A tyrosine, flanked by a phenylalanine and a valine-rich strand, was the landmark of the site on this target, a LytR/AlgR family response regulator transcription factor from Spirosoma. The binder was a 74-residue miniprotein. All structures and outcomes here were computed, and none was tested at the bench.

Target: MNAPLPPLSKLIKIPGIASPVQSETISHFEGFGNYSRLFFLGKSAPVVVSQTLKLFELQLPNFLRVSKSHLVNPQHIISLDNLKGRSNQLTLSNEVFVPVSRRRIDGIRTQLSVQGVH

Starting binder: ELYLLVEVKGLTKEEYNDPEYVKKKAKEKFKKHNKELKKHGLKIIEAKTPKLIQEDGEYYANFEFLVIPISELQ

Predicted structure:
């Protein structure tokens, strides 16, 4: 069976940002309290929105919720480093490190295998 | 390092046409966000003038705040 092409970017509306955003330009979201930091590729400073990760997870079903506080674009994941009984960590293309919760690690590992990321 | 906090609020037509309402909401949001952001080591240093938008029969106010980590204040 020939699988569909990998997911492509799509336009999403982000509350408080006037123009729709191409999802491929987003590296990841970091949740904190009632806010999210939205990190764009090629930009050093995030944009802060007063929305939680749940809103963005619904709009971006191909993004990976890797912990309570992180929603990551899988297109920008370089590697997953983990040791049994130790912290699990993603490395992103911009050298950002993102923790993966123990509860989610098995699902994330499976999803990354499908995409050819180890 | 400066961050931009963005937020949208839907308005009724009456609220859209009431500049004191939007100004009042901006002050309320400034105080609320500053209190909440402080818990995360952040502070608003500037509130930009709200932008009023009318689109497809709907009315909105866009609020933008410049935010800095408290550790970068002297």
């Amino acid at each position: 069976m020939n699988a569909p092409l990998p997911p492509l970017s799509k336009l999403i509306k982000i509350p408080g940002i006037a123009s729709p955003v191409q999802s491929e330009t987003i590296s990841h979201f970091e949740g904190f309290g009632n806010y999210s930091r939205l990190f764009f590729l090629g930009k050093s400073a995030p944009v802060v929105v007063s929305q939680t990760l749940k809103l963005f997870e619904l709009q971006l079903p191909n993004f990976l919720r890797v912990s309570k506080s992180h929603l990551v674009n899988p297109q920008h994941i370089i590697s997953l480093d983990n040791l049994k009984g130790r912290s699990n960590q993603l490395t992103l293309s911009n050298e950002v490190f993102v923790p993966v919760s123990r509860r989610r690690i098995d699902g994330i590992r499976t999803q990354l295998s499908v995409q050819g990321v180890h | 390092e400066l961050y931009l906090l963005v937020e949208v609020k839907g308005l009724t037509k009456e609220e859209y046409n009431d500049p004191e309402y939007v100004k009042k909401k901006a002050k309320e949001k400034f105080k609320k966000h500053n209190k909440e952001l402080k818990k995360h080591g952040l502070k608003i240093i500037e509130a930009k003038t709200p932008k009023l938008i009318q689109e497809d029969g709907e009315y909105y106010a866009n609020f933008e705040f410049l935010v800095i980590p408290i550790s970068e204040l002297q």

In the starting model, the binder's first strand paired with the target's strand, binder L4 and V6 making backbone hydrogen bonds to target V48. On the binder's second helix, H33, E36 and L37 surrounded that tyrosine, target Y35, while binder H40 and L42 met target F32. Each mutant was built on the working design, the best so far, and compared with it.

## Mutant 1: L4R/V6I

L4R/V6I likely disfavored complex formation, and severely. Both positions had paired with target V48, and the V6 side chain had nestled against target G16, V47 and V49. No reliable pose emerged, so whether the new charge or the extra bulk was responsible remained open.

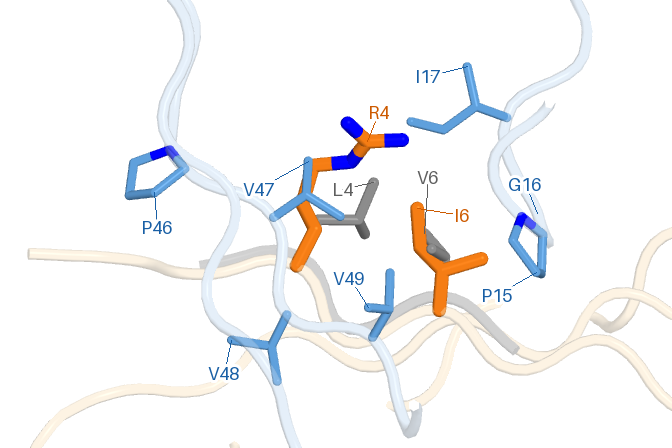
L4R/V6I near target G16 and V47 to V49, with old side chains in gray, new ones in orange and target residues in blue. Only one of the repeated predictions is pictured each time, with dashes for its possible hydrogen bonds; the text counts only contacts that most of the models share.

## Mutant 2: L37I/L42Q

The predicted consequence of L37I/L42Q was a loss of binding. I37 still rested on target Y35, but Q42 only grazed target F32, which leucine had covered. A polar amide was probably a poor partner for that ring. Binder E7 also lost its hydrogen bond to target S50.

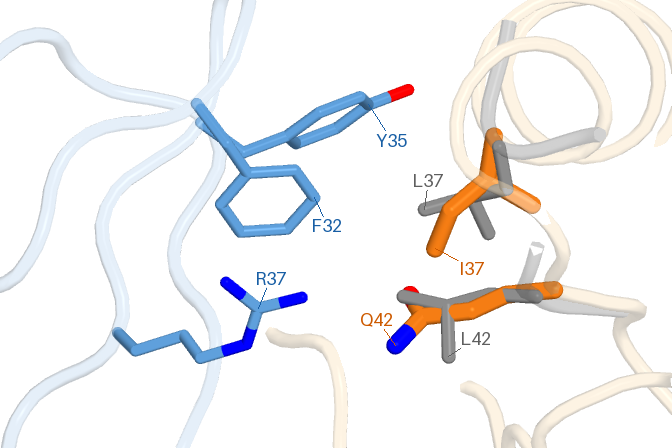
L37I/L42Q beside target F32, Y35 and R37.

## Mutant 3: E1D/L2F

In the E1D/L2F mutant, the binder's modelled hold on the target was about the same. These loop residues had only brushed target S44 and A45. D1 made no lasting contact and F2 stayed peripheral, so little seemed to be at stake. The mutations were not kept.

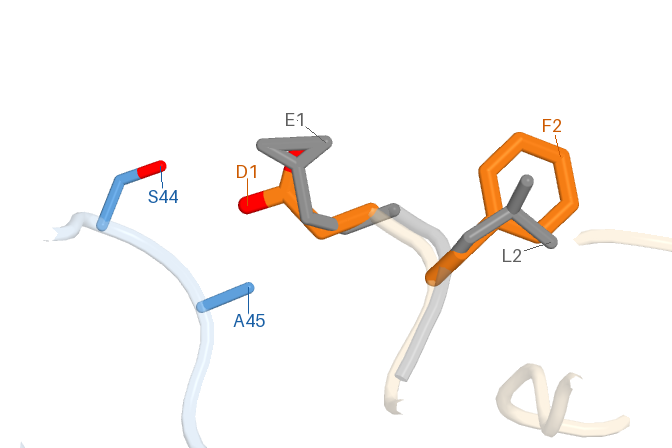
E1D/L2F near target S44 and A45.

## Mutant 4: L37P/L42V

Here L37P/L42V lowered predicted binding. Proline, which tends to disrupt helices, gave up the contact with target Y35, although V42 reached both that ring and target F32. The pose shifted, and binder Y3 replaced L4 in pairing with target V48.

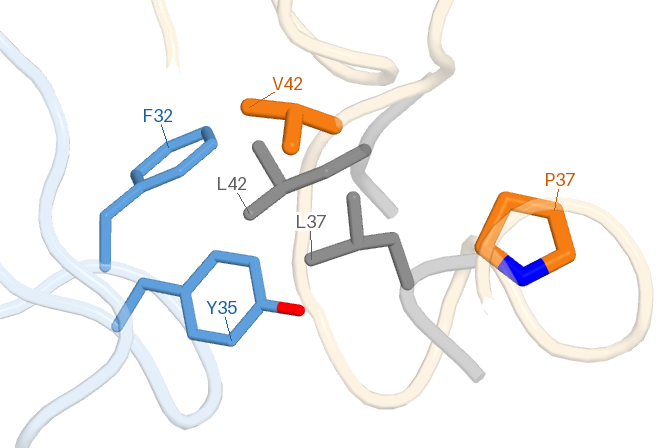
L37P/L42V by target F32 and Y35, with the old binder laid onto the new pose.

## Mutant 5: Y3G/H33K

What Y3G/H33K did was sharply reduce predicted binding. Y3 had leaned on target P46, and H33 had both touched and hydrogen-bonded to target Y35. No dependable pose remained. Glycine may have loosened the strand, or flexible lysine may have been a poor substitute for the histidine ring.

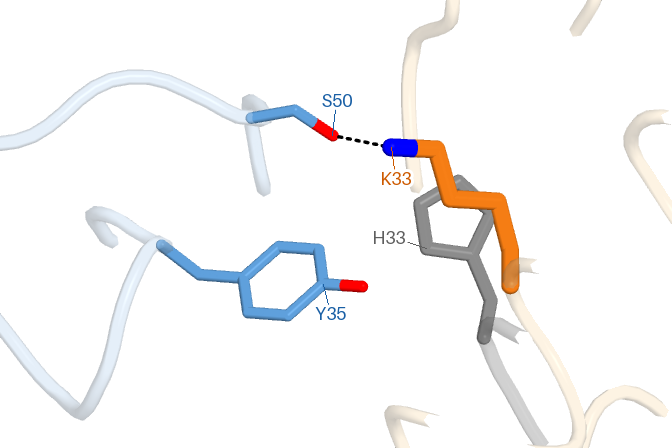
H33K with target Y35 and S50.

## Mutant 6: L5I/H33M

L5I/H33M likely disfavored complex formation by a wide margin. L5 had spanned target Y35, V48 and V49, and isoleucine moved its branch closer to the backbone. Methionine could not be expected to reproduce the H33 hydrogen bond. Without a credible pose, the two effects could not be separated.

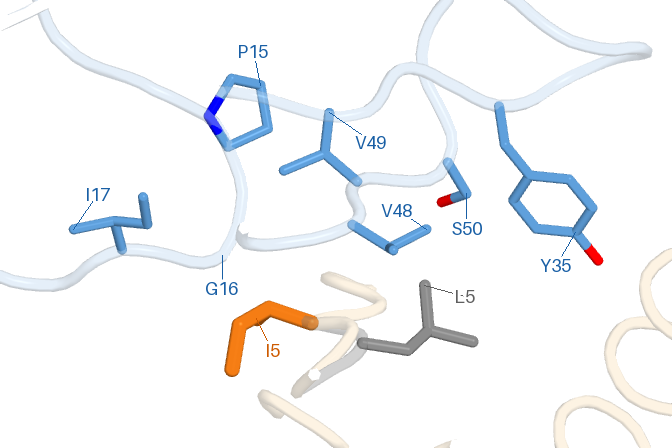
L5I near target Y35, V48 and V49, with the mutant laid onto the earlier design's pose.

## Mutant 7: H40M/K48E

For H40M/K48E, the computed consequence was no real difference. M40 extended the histidine's contact with target F32 to target G33 and Y35, while binder position 48 made no steady contact with either charge. Broader contact brought no evident benefit, and the starting binder remained the working design.

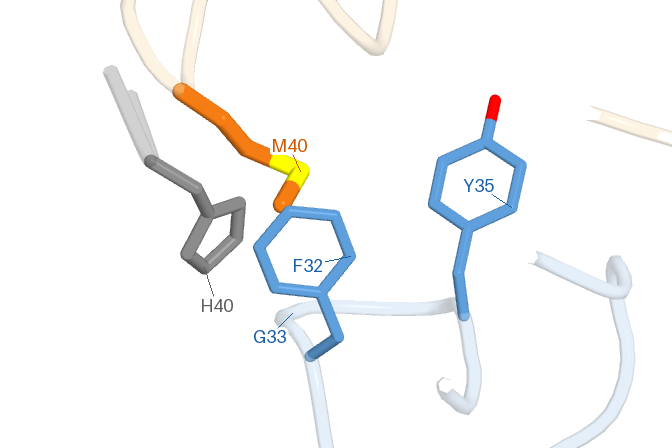
H40M against target F32, G33 and Y35.

## Mutant 8: V6I/K29Y

With V6I/K29Y, the binder's predicted hold was far weaker. The pose was again unresolved. K29 had made no lasting target contact, and both mutants containing V6I had fared badly. This suggested limited room beside target G16, V47 and V49, though V6I was never tried alone.

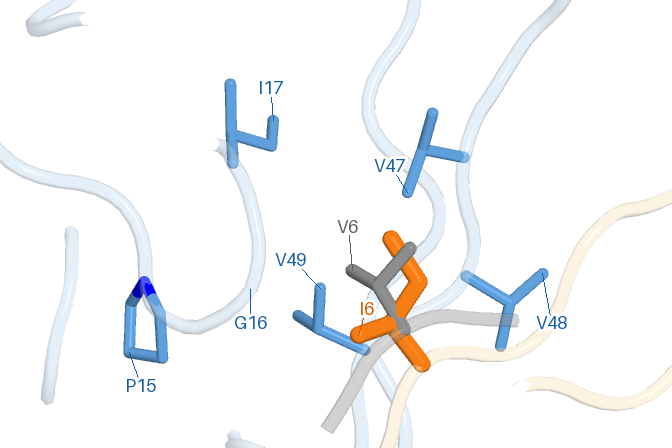
V6I amid target G16, V47 and V49.

## Mutant 9: Y3F/L37A

Here Y3F/L37A lowered computed binding. F3 kept the contact with target P46 and added target A45, but short A37 scarcely reached target Y35. Lost cover for that ring was a plausible cause, although binder L5 and V6 also shed contacts with target V49 and V47, respectively.

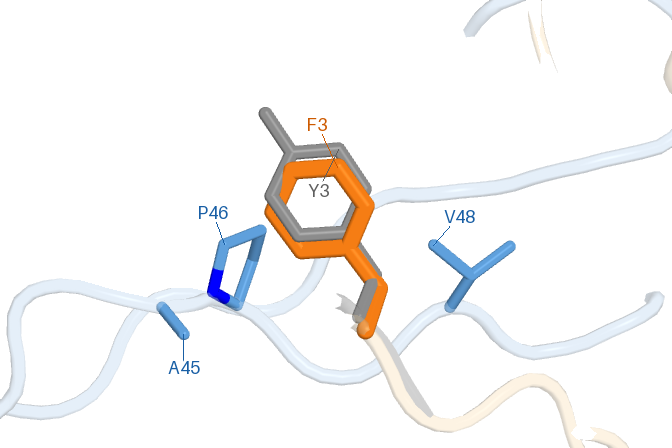
Y3F near target A45, P46 and V48.

## Mutant 10: E1Q/L5Y

What E1Q/L5Y did was greatly boost predicted binding. Q1 stayed marginal, but the binder's strand slid by one residue. Y5 left the leucine's site for target G16, I17 and V47, and joined Y3 in backbone pairing with target V48. Binder L4 took over the contacts with target Y35, V48 and V49, and binder E7 formed a salt bridge with target K13.

The tyrosine probably drove this change by laying a broad ring against the target's glycine-containing loop, though it was not tested alone. This mutant became the working design.

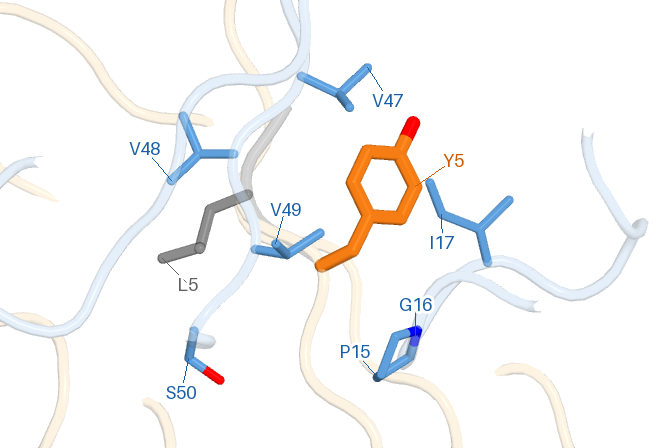
L5Y beside target G16, I17 and V47 to V49.

## Mutant 11: E7P/E36W

E7P/E36W likely disfavored complex formation strongly. P7 touched target P15 and G16 but lost the salt bridge to target K13, while W36 added target N34 to its contact with Y35. Proline's constraint on the strand or tryptophan's bulk may have outweighed those additions.

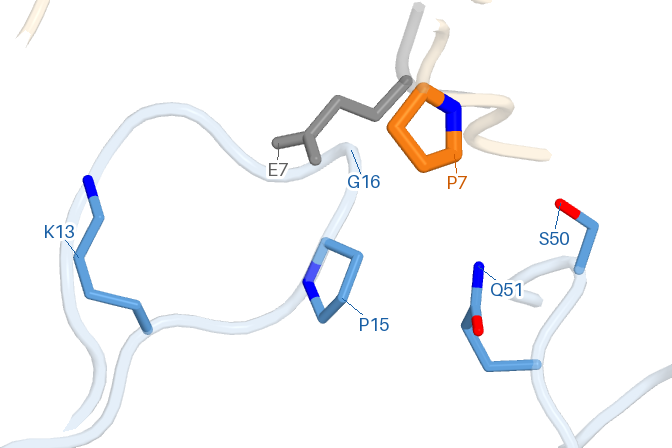
E7P near target K13, P15 and G16.

## Mutant 12: L4M/E7Q

The modelled consequence of L4M/E7Q was little change in binding. M4 retained target Y35 and V48 but not V49. Q7 stayed against target P15 without the salt bridge, and binder E55 paired with target K13 instead, perhaps compensating. The charge at position 7 thus seemed dispensable. Neither mutation was carried forward.

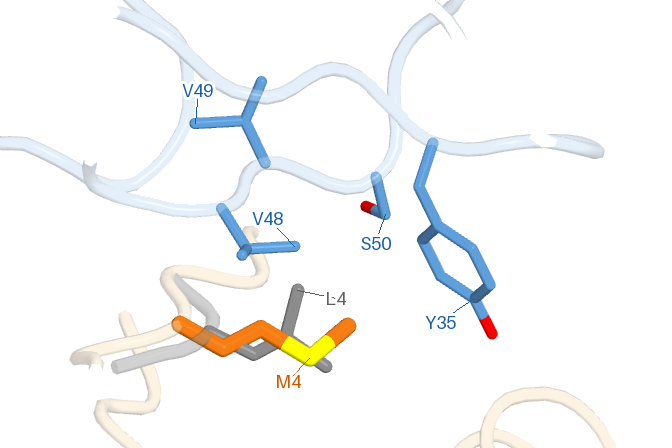
L4M with target Y35, V48 and V49.

## Mutant 13: Y3R/L37I

In the Y3R/L37I mutant, the predicted hold was essentially unchanged. R3 preserved the backbone hydrogen bond to target V48, which needed no particular side chain. I37 only skimmed target Y35 and F32, and its tolerance here pointed toward L42Q as the problem in mutant 2. The working design stayed as it was.

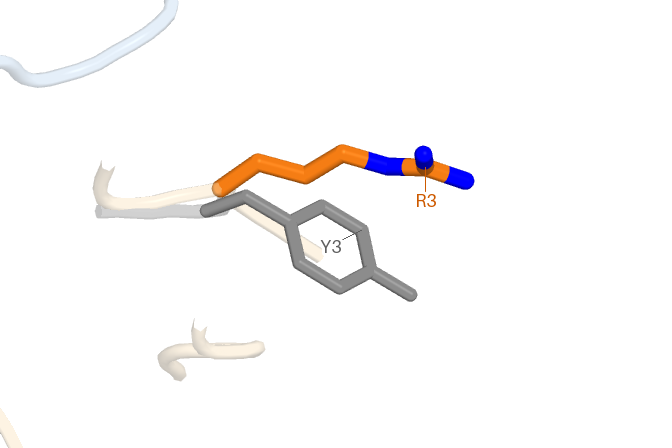
Y3R, with no target residue close enough to be drawn.

## Mutant 14: E7D/H33F

Here E7D/H33F steeply lowered predicted binding. No trustworthy pose was found. Aspartate shortened the side chain that had reached target K13, and phenylalanine could not hydrogen-bond to target Y35. Since glutamine had been tolerated at position 7 and every H33 replacement had accompanied a large loss, the histidine was the stronger suspect.

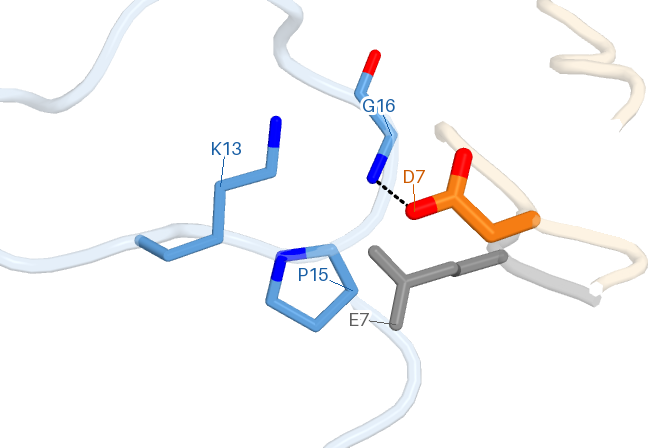
E7D near target K13, P15 and G16.

## Mutant 15: Y5W/L42M

What Y5W/L42M did was greatly reduce computed binding. Yet W5 retained the tyrosine's contacts with target G16, I17 and V47 and its backbone pairing, and M42 still met target F32. The contacts did not explain the loss.

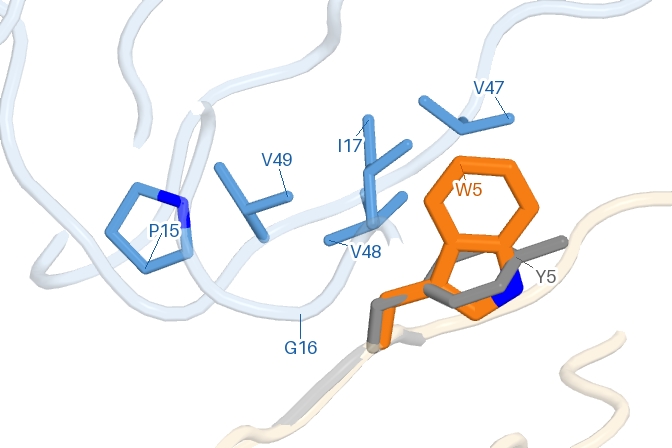
Y5W beside target G16, I17 and V47 to V49.

## Mutant 16: L4K/V8S

L4K/V8S likely favored complex formation. The strand moved back toward its original register. K4 left the hydrophobic site at target Y35, V48 and V49, touching target A45 and making backbone hydrogen bonds to target P46 and V48. S8 reached target P15, whereas V8 had lacked a steady contact.

Binder Y5 filled the vacated site and hydrogen-bonded to target S50, V6 returned to target G16 and V47, and Y3 lay against target R37, P46 and V48. This rearrangement plausibly produced the gain, though neither mutation could be credited alone. Both were kept.

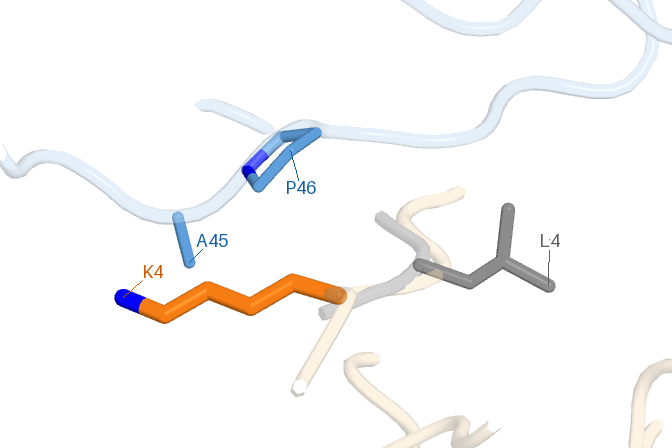
L4K near target A45 and P46, with the old binder laid onto the new pose.

## What the predictions favored

The best design overall was E1Q/L4K/L5Y/V8S, with a confidently modelled interface and far better predicted binding than the starting binder.

Final binder: QLYKYVESKGLTKEEYNDPEYVKKKAKEKFKKHNKELKKHGLKIIEAKTPKLIQEDGEYYANFEFLVIPISELQ

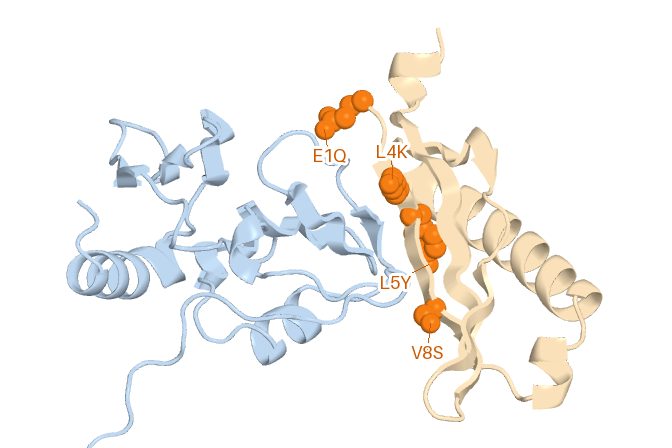
The whole final complex, with the target in pale blue, the binder in pale orange and side chains differing from the start as orange spheres.

The predictions favored a binder strand paired through its backbone with target V48, with hydrophobic side chains on either face. In the best design, binder positions 3 and 5 carried tyrosines, position 6 a compact valine, and position 8 a small serine beside target P15. Lysine suited position 4, whose hydrogen bonds came from the backbone. Because the strand could slide, each side chain's role depended on the register.

Around target Y35 and F32, the predictions favored histidine at binder position 33 for its hydrogen bond, a sizeable aliphatic residue at 37, and leucine at 42. Positions 1, 2 and 40 appeared more forgiving. The changes to avoid, all judged from paired mutations, were replacing H33 or L42, shrinking L37, enlarging V6 or Y5, and putting proline into the contacting strand or helix.